Client: How does the starting design sit on this papain-like cysteine peptidase from Megamimivirinae?
Target: MKNIVSLGIGCGVAIYLEKLEMRQEAYPFDYIWCQNLKNLNHILSDDFKIFLDKSYYIKINQDDPNRIHHKYYNNLEDNFNALFAHHNIFDEKVYKSFERRIERFYGLKNKNNIFITFIIDYDNNSNSIINEYYNTVSIMKNKGFNDSQFILVIISKGDKSFLKLIEENNMHKIYVFTYKNTYGCGLFEGEDDEIISDFFKKLL
Starting minibinder: MKLSIEEIMFRILDLVVKKIDSDDDDSSDSGFDLSDLTTDEGLSLFFPGQDVSVSDFSPTFLEFIRKNARR

The two are predicted to dock like this:
């Protein structure tokens, strides 16, 4: 069984890996919200330095203890979309868990893994997303992940459910996925759920 | 204050994620049965004063919660 790991940008990849019983270990991008690929790329570029810097953590939403913003990666006027969307990072056990997740992530260097990134194309600007993803792959390759495979799924709402491969080379694959039904909390419905679930199962 | 259905679903997902995304076995349940979050009675107890029903949630979300409530 190949090791399949979420490379963000939100919780959708980890959710589907969990739903399909394909998730064995916690990794740092599981169940967090990077907001965009530029943030993901910055986290990777500085080796999680400011990601782990407690001086950047800020509690905006006082009613949800597991929603902690990051002064660098988040829009602080948005009280809902926080980098630590499901974890009270102020809890020392949680912080230590993220340190272990990051160590485990870097332990995947020089191994054959599959890294999957989901991103929703709200602005119908897939070229901008693809260009930034080339930077993601380049960063990962330069950090010793050049034996791994990289998959981007660009997600948008449409009239029909389909998944289409639009680019492939020896390092990465890029898909467009169109969903027609309800989508929320990283989960698709009906035919959309069936198509994306089948995509994951075929990776085995 | 009044939460949107999306905010309620996200908070439920947060509880499930704590259970399934633990790197440490010391995570304890809150003493609340997570399967209760798939019933109107349980939603009323956990989200008092909110206008929410199980019928507001998608089938895939409910299935995901039910599956992971027992882990």
């Amino acid at each position: 069984m190949k090791n399949i790991v979420s490379l963000g940008i939100g919780c959708g990849v980890a959710i589907y890996l969990e739903k399909l019983e394909m998730r064995q270990e916690a990794y740092p991008f599981d169940y967090i919200w990077c907001q965009n690929l530029k943030n993901l790329n910055h986290i990777l570029s500085d080796d999680f330095k400011i990601f782990l810097d407690k001086s950047y953590y800020i509690k905006i939403n006082q009613d949800d203890p597991n929603r902690i913003h990051h002064k660098y990666y988040n829009n602080l006027e948005d009280n809902f979309n926080a980098l630590f969307a499901h974890h009270n990072i102020f809890d020392e056990k949680v912080y230590k868990s993220f340190e272990r997740r990051i160590e485990r992530f870097y332990g995947l260097k020089n191994k054959n893994n599959i890294f999957i990134t989901f991103i929703i194309d709200y602005d119908n600007n897939s070229n901008s997303i693809i260009n930034e993803y080339y930077n993601t792959v380049s960063i990962m390759k330069n950090k010793g992940f050049n034996d791994s495979q990289f998959i981007l799924v660009i997600i948008s709402k449409g009239d029909k459910s389909f998944l289409k491969l639009i680019e492939e080379n020896n390092m990465h694959k890029i898909y467009v996925f169109t969903y027609k039904n309800t989508y929320g909390c990283g989960l698709f419905e009906g035919e959309d759920d069936e198509i994306i679930s089948d995509f994951f199962k075929k990776l085995l | 204050m009044k939460l949107s259905i999306e905010e309620i679903m996200f908070r439920i997902l947060d509880l499930v994620v704590k259970k399934i995304d633990s790197d440490d076995d010391d995570s304890s349940d809150s003493g609340f049965d997570l399967s209760d979050l798939t019933t109107d009675e349980g939603l009323s107890l956990f989200f008092p004063g909110q206008d929410v029903s199980v019928s507001d949630f998608s089938p895939t979300f409910l299935e995901f919660i039910r599956k992971n409530a027992r882990r």

Consultant: The binder's first helix lies along the target's Phe80, His86 and Tyr31. An acidic loop follows, facing target arginines and a lysine. The binder's fourth helix rests Phe61 and Phe64 against the target's Leu187. Nothing here has been made or tested; all structures and outcomes are predictions.

Client: Is binding lost with Glu7 to Ile, Asp14 to Leu, Ile20 to Trp and Asp24 to Asn?

Consultant: Yes, predicted binding declines sharply. Glu7, Asp14 and Ile20 originally meet the target's Phe80, Asn66 and Glu18, respectively, while Asp24 has no lasting partner. The edited binder cannot be placed reliably, so no single edit can be blamed. The start remains the incumbent, our best design so far.

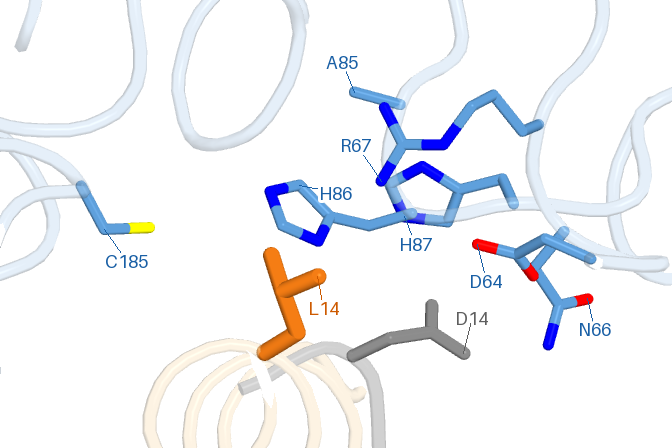
Asp14 to Leu near the target's Asp64, Asn66 and His86, with the old side chain gray, the new one orange and target residues blue. Each close-up shows one of several predicted models, with close polar atoms joined by dashes; some don't hold up in repeat predictions, and the text doesn't count them.

Client: Assess whether Phe64 to Ile damages binding.

Consultant: It doesn't; predicted binding is stable, and the incumbent stays. Phe64 covers the target's Ile15, Glu18, Lys19 and Leu187, while the smaller Ile reaches only Lys19. New packing by the binder's Leu13 and Ile20 may compensate.

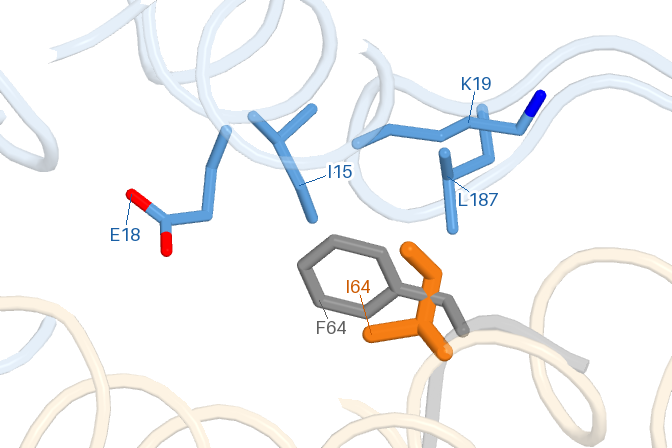
Phe64 to Ile beside the target's Ile15, Glu18, Lys19 and Leu187.

Client: Were the binder to carry Asn68 to Lys, how would it fare?

Consultant: Likely better than the incumbent, which it replaces. Asn68 only grazes the target's Glu18. The longer, positive Lys packs against it, forms a salt bridge and hydrogen-bonds to its backbone. That probably outweighs the contacts the binder's Lys67 and Ile20 give up.

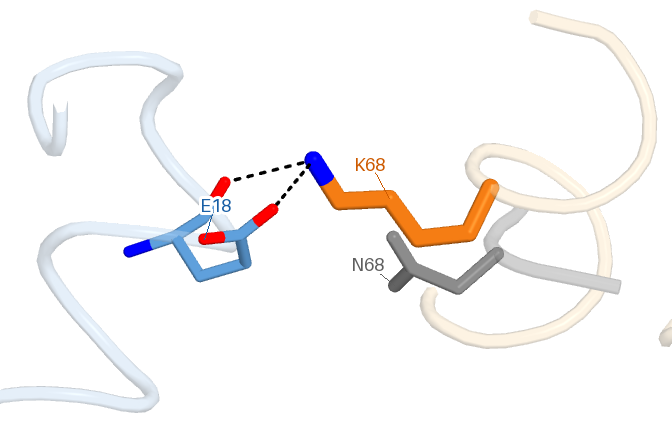
Asn68 to Lys beside the target's Glu18.

Client: Does the Leu13 to Ile design lose or gain affinity?

Consultant: Neither, by prediction, so Leu stays. In the first helix, Ile keeps the packing against the target's His86 and Cys185 and adds Ile15. Exchanging hydrophobic side chains of equal size seems to matter little here.

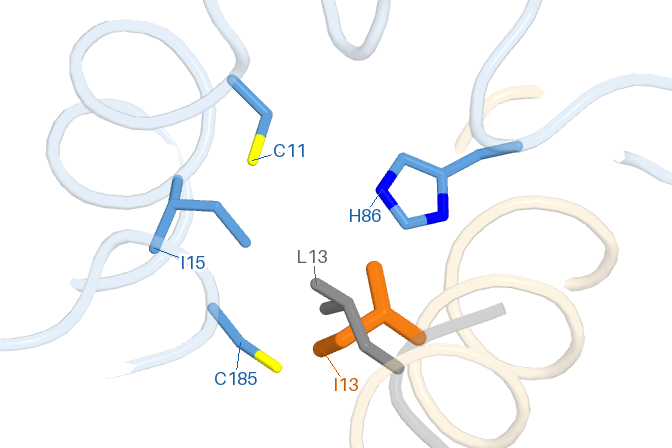
Leu13 to Ile among the target's Ile15, His86 and Cys185.

Client: Classify the effect on binding of Ser27 to Glu, Pro59 to Tyr, Phe61 to Met and Lys68 to Asn.

Consultant: Decreased, as modelled, so none is kept. Position 27 still lacks a partner, and 59 still just brushes the target's Glu189. Met61 holds the target's Leu187 but loses Cys185. Asn68 surrenders the Glu18 salt bridge, a plausible cause since it undoes the earlier gain.

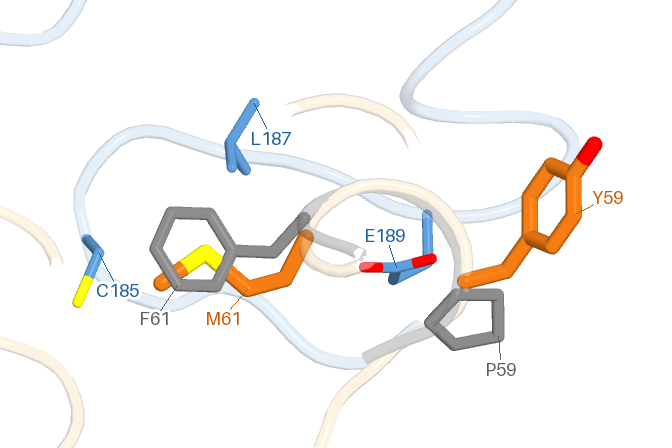
Phe61 to Met and Pro59 to Tyr near the target's Cys185, Leu187 and Glu189.

Client: What happens to binding with Asp14 to Ser?

Consultant: It probably improves, and this design becomes the incumbent. Asp14 puts a negative charge near the target's Asp64. The small, neutral Ser packs against the target's Asn66 and His86 and hydrogen-bonds to His86, apparently trading repulsion for attraction. The binder's Glu7 also gains a salt bridge to the target's Arg67.

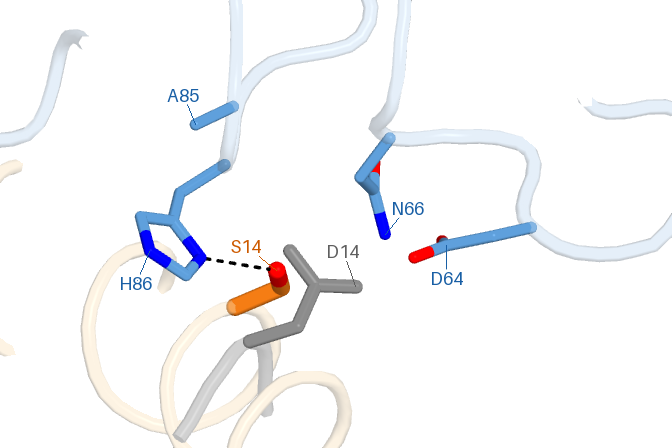
Asp14 to Ser near the target's Asp64, Asn66 and His86.

Client: Is binding lost with Leu37 to Asn?

Consultant: Yes, predicted binding declines, so Leu stays. Neither side chain makes lasting target contact from the second helix, yet the binder's Glu7 and Phe10 lose the target's Arg67. Replacing a hydrophobic residue may unsettle the binder's own packing, though the contacts don't establish that.

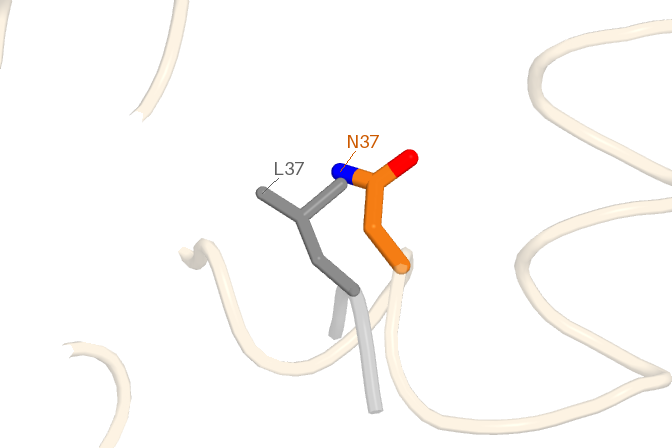
Leu37 to Asn, with no target residue near enough to show.

Client: Assess whether Phe61 to Leu damages binding.

Consultant: It doesn't; computed binding holds steady, and the incumbent stands. Leu keeps the target's Leu187 but loses Cys185, which the binder's Leu13 now touches. An aromatic ring appears optional here.

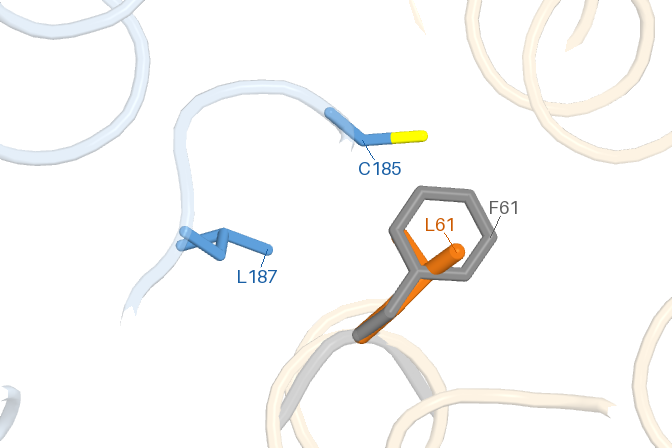
Phe61 to Leu beside the target's Cys185 and Leu187.

Client: How would a binder carrying Leu13 to Val fare?

Consultant: Likely on par with the incumbent, which stays. Leu13 here touches the target's Ile15 and His86, whereas Val touches His86 and Cys185. The position seems to accept a smaller hydrophobic side chain too.

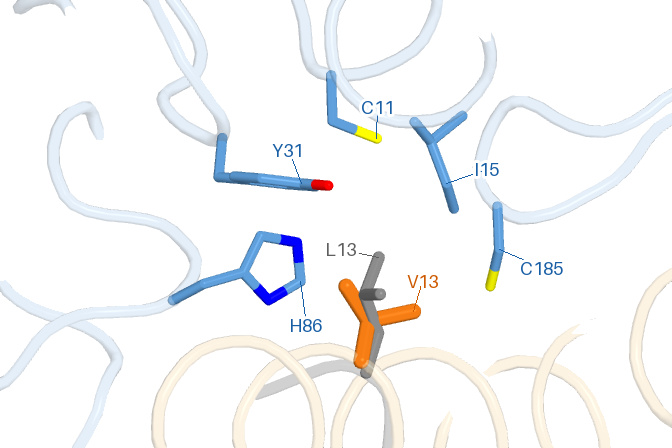
Leu13 to Val near the target's Ile15, His86 and Cys185.

Client: Is affinity lost or gained with Glu6 to Ala, Phe10 to His, Val17 to Ile and Asp25 to Lys?

Consultant: It gains predicted affinity, and all four edits pass into the new incumbent. His10 keeps Phe's packing against the target's Arg67, Phe80, Ala85 and His86, while its polar ring adds hydrogen bonds to Arg67 and the Ala85 backbone. Ile17 keeps the target's Tyr31 and trades His87 for His86. Ala6 newly skims the target's Phe80, and position 25 remains unpartnered. His10 is a tempting explanation, but its share isn't isolated.

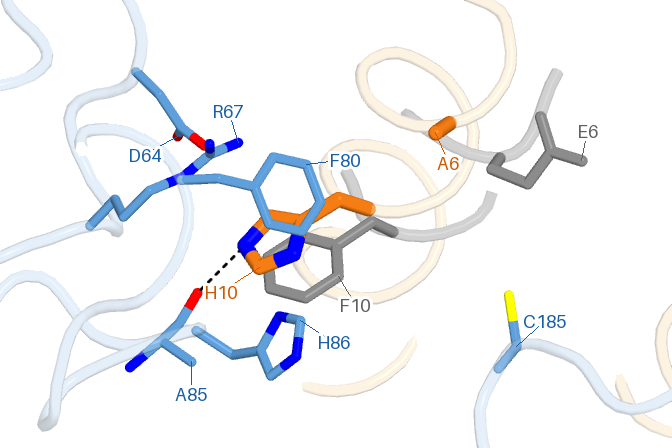
Phe10 to His and Glu6 to Ala near the target's Arg67, Phe80, Ala85 and His86.

Client: Classify the effect of Glu7 to His on binding.

Consultant: Decreased, in the prediction, so Glu stays. Glu7 forms a salt bridge with the target's Arg67, despite lying near the target's Asp64. His makes no lasting contact, and the binder's His10 loses its hydrogen bonds too. The negative charge may help organize this patch.

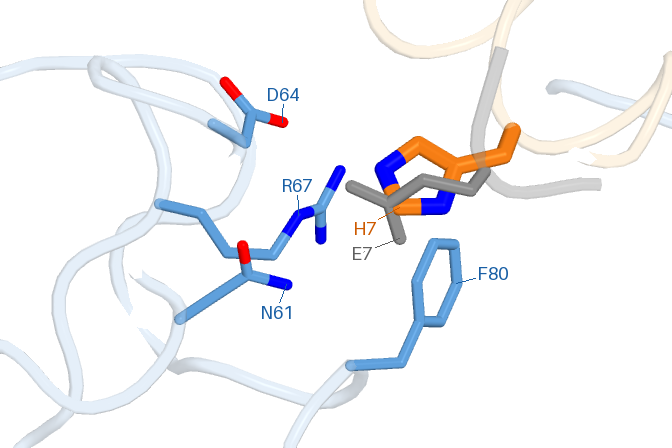
Glu7 to His near the target's Asp64, Arg67 and Phe80.

Client: What happens with Arg11 to Lys, Asp21 to Tyr, Thr60 to Asn and Arg71 to Lys?

Consultant: Binding probably deteriorates, leaving the incumbent in place. In the acidic loop, Asp21 forms salt bridges with the target's Arg23 and Arg101 and hydrogen-bonds to His87. Neutral Tyr reaches only Arg23 and Tyr31, which could explain the drop. Lys11 stays by the target's Asp63 and Asp64, Asn60 shifts a hydrogen bond from the target's Glu189 to Asp193, and Lys71 still pairs with the target's Glu21.

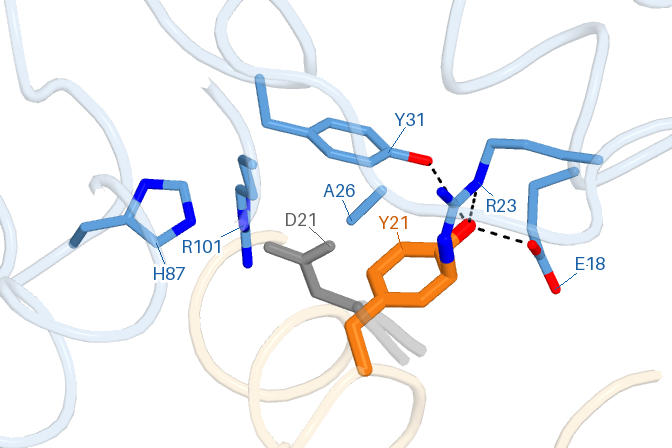
Asp21 to Tyr among the target's Arg23, Tyr31, His87 and Arg101.

Client: Is binding lost with Arg11 to Lys, Pro59 to Arg, Thr60 to Ile and Phe61 to Glu?

Consultant: Yes, predicted binding falls steeply, and the design is dropped. No reliable placement emerges, so causes are conjecture. Ile lacks the hydroxyl Thr60 offers the target's Phe188–Glu189 stretch, and Glu61 would bring charge to the target's hydrophobic Leu187.

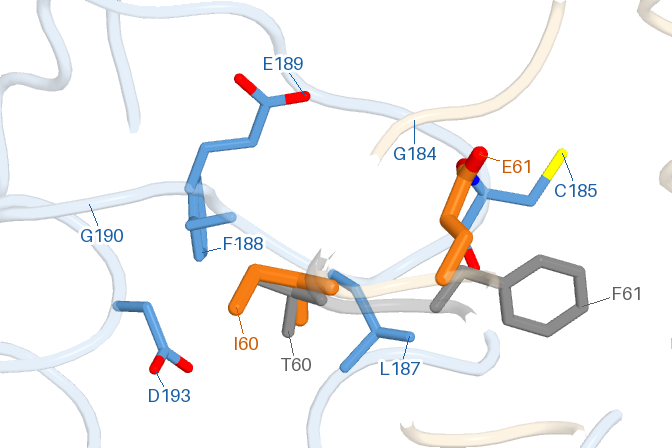
Thr60 to Ile and Phe61 to Glu near the target's Leu187, Phe188 and Glu189.

Client: Assess whether Ile20 to Trp, Asp21 to Thr, Phe61 to Glu and Arg71 to Met damage binding.

Consultant: They do; predicted binding suffers badly, so none is kept. The bound arrangement is too uncertain to read. Trp20 might crowd the target's Glu18, while Thr21 and Met71 lack the charges behind the old salt bridges. Trp20 and Glu61 each recur from steep declines, but neither appears alone.

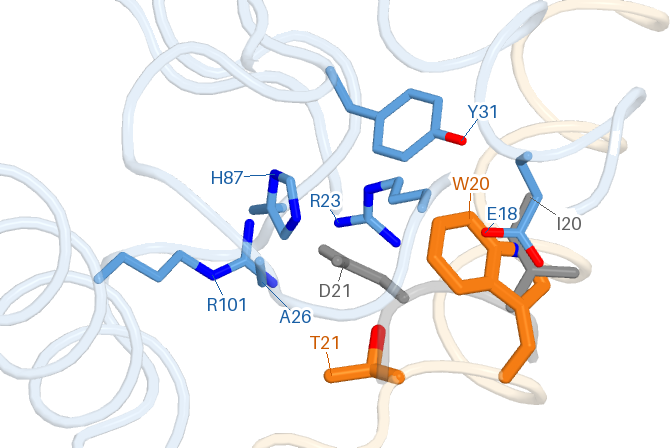
Asp21 to Thr and Ile20 to Trp near the target's Glu18, Arg23 and Arg101.

Client: Were the binder to carry Phe64 to Tyr, how would it fare?

Consultant: Likely far worse than the incumbent, so Phe stays. Tyr keeps the target's Lys19 and Leu187 but loses Ile15 and Glu18. Ile loses those too without a predicted penalty, so missing contacts don't explain this. Perhaps the site cannot accommodate the added hydroxyl.

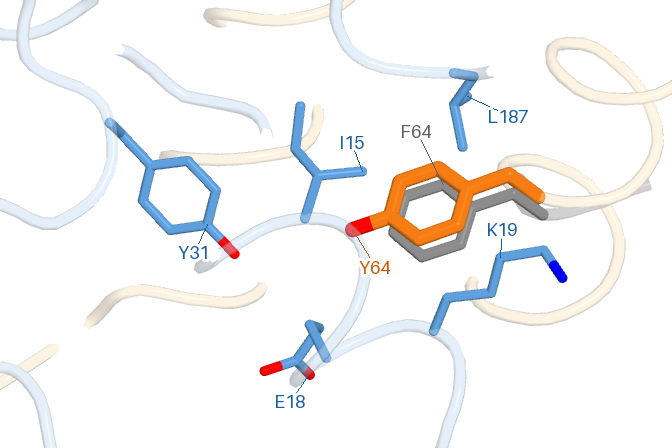
Phe64 to Tyr beside the target's Ile15, Glu18, Lys19 and Leu187.

Client: Is affinity lost or gained with Leu13 to Thr, Ile20 to Leu, Ser58 to Phe and Lys68 to Tyr?

Consultant: It loses much predicted affinity, and the incumbent stands. Thr13 keeps the target's His86 but loses Cys185, while Leu20 still meets the target's Glu18. Phe58 spreads over the target's Thr182, Tyr183 and Gly184 but forfeits the Glu189 hydrogen bond. Tyr68 touches Glu18 without a salt bridge. The extra packing seemingly cannot offset the combined losses.

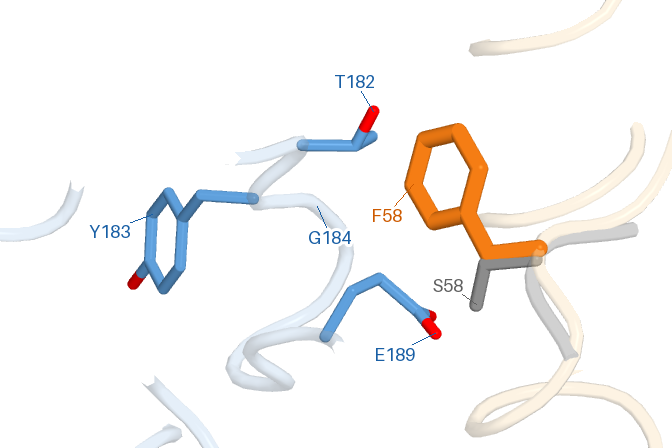
Ser58 to Phe by the target's Thr182, Tyr183, Gly184 and Glu189.

Client: Classify the effect of Glu7 to Asp on binding.

Consultant: Unchanged, as computed, so Glu stays. The shorter Asp retains the salt bridge with the target's Arg67 and is no longer close to Asp64. Compared with His, this suggests that charge matters more than length.

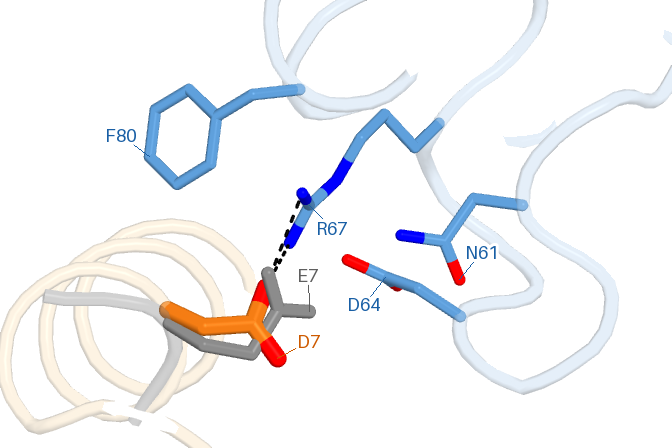
Glu7 to Asp near the target's Asp64 and Arg67.

Client: What happens with His10 to Tyr, Ser58 to Ala, Phe64 to Glu and Lys68 to His?

Consultant: Binding probably deteriorates greatly, and these edits are discarded. Tyr10 keeps His10's packing without its hydrogen bonds, and Ala58 cannot hydrogen-bond to the target's Glu189. Glu64 touches only the target's Lys19, and His68 merely leans on the target's Glu18. Any of these losses could contribute.

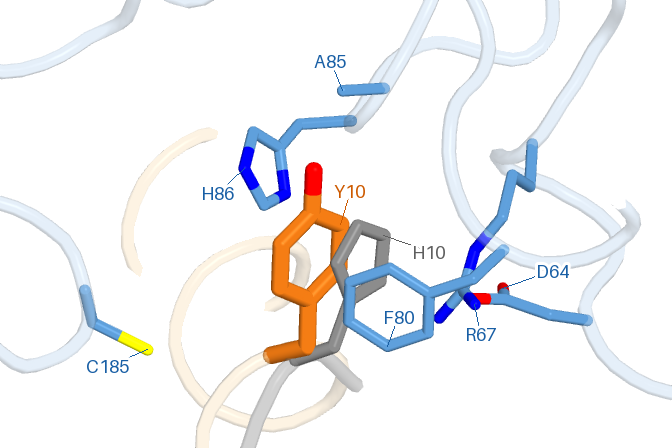
His10 to Tyr near the target's Arg67, Phe80, Ala85 and His86.

Client: Which design is best overall?

Consultant: The one combining Asn68 to Lys, Asp14 to Ser, Glu6 to Ala, Phe10 to His, Val17 to Ile and Asp25 to Lys. It is predicted to bind far better than the start, with a confidently modelled interface.
Final design: MKLSIAEIMHRILSLVIKKIDSDDKDSSDSGFDLSDLTTDEGLSLFFPGQDVSVSDFSPTFLEFIRKKARR

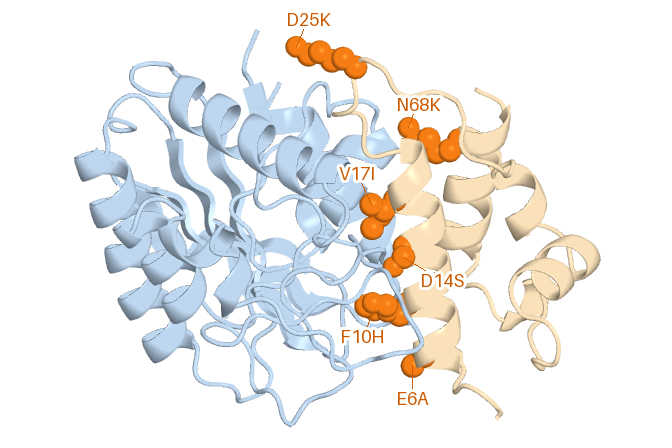
The final complex, with the target pale blue, the binder pale orange and side chains differing from the start as orange spheres.

Client: What does this target want from a binder?

Consultant: In the first helix, the predictions favor an acid at position 7 for the target's Arg67 and a small, neutral hydrogen-bonder at 14 for His86. They accept Leu, Ile or Val at 13. His10 and Ile17 are favored as part of a group.

In the fourth helix, they favor Lys68 for the target's Glu18 and hydrophobic side chains at 61 and 64: Phe or Leu at the former, Phe or Ile at the latter. On evidence from combined edits only, they also favor keeping Asp21 for the target's arginines, and Ser58 and Thr60 for its Glu189.

They argue against Asp14, His7, Tyr64 and, even away from the interface, Asn37. More tentatively, they discourage bulk at 20 and acids at 61 or 64.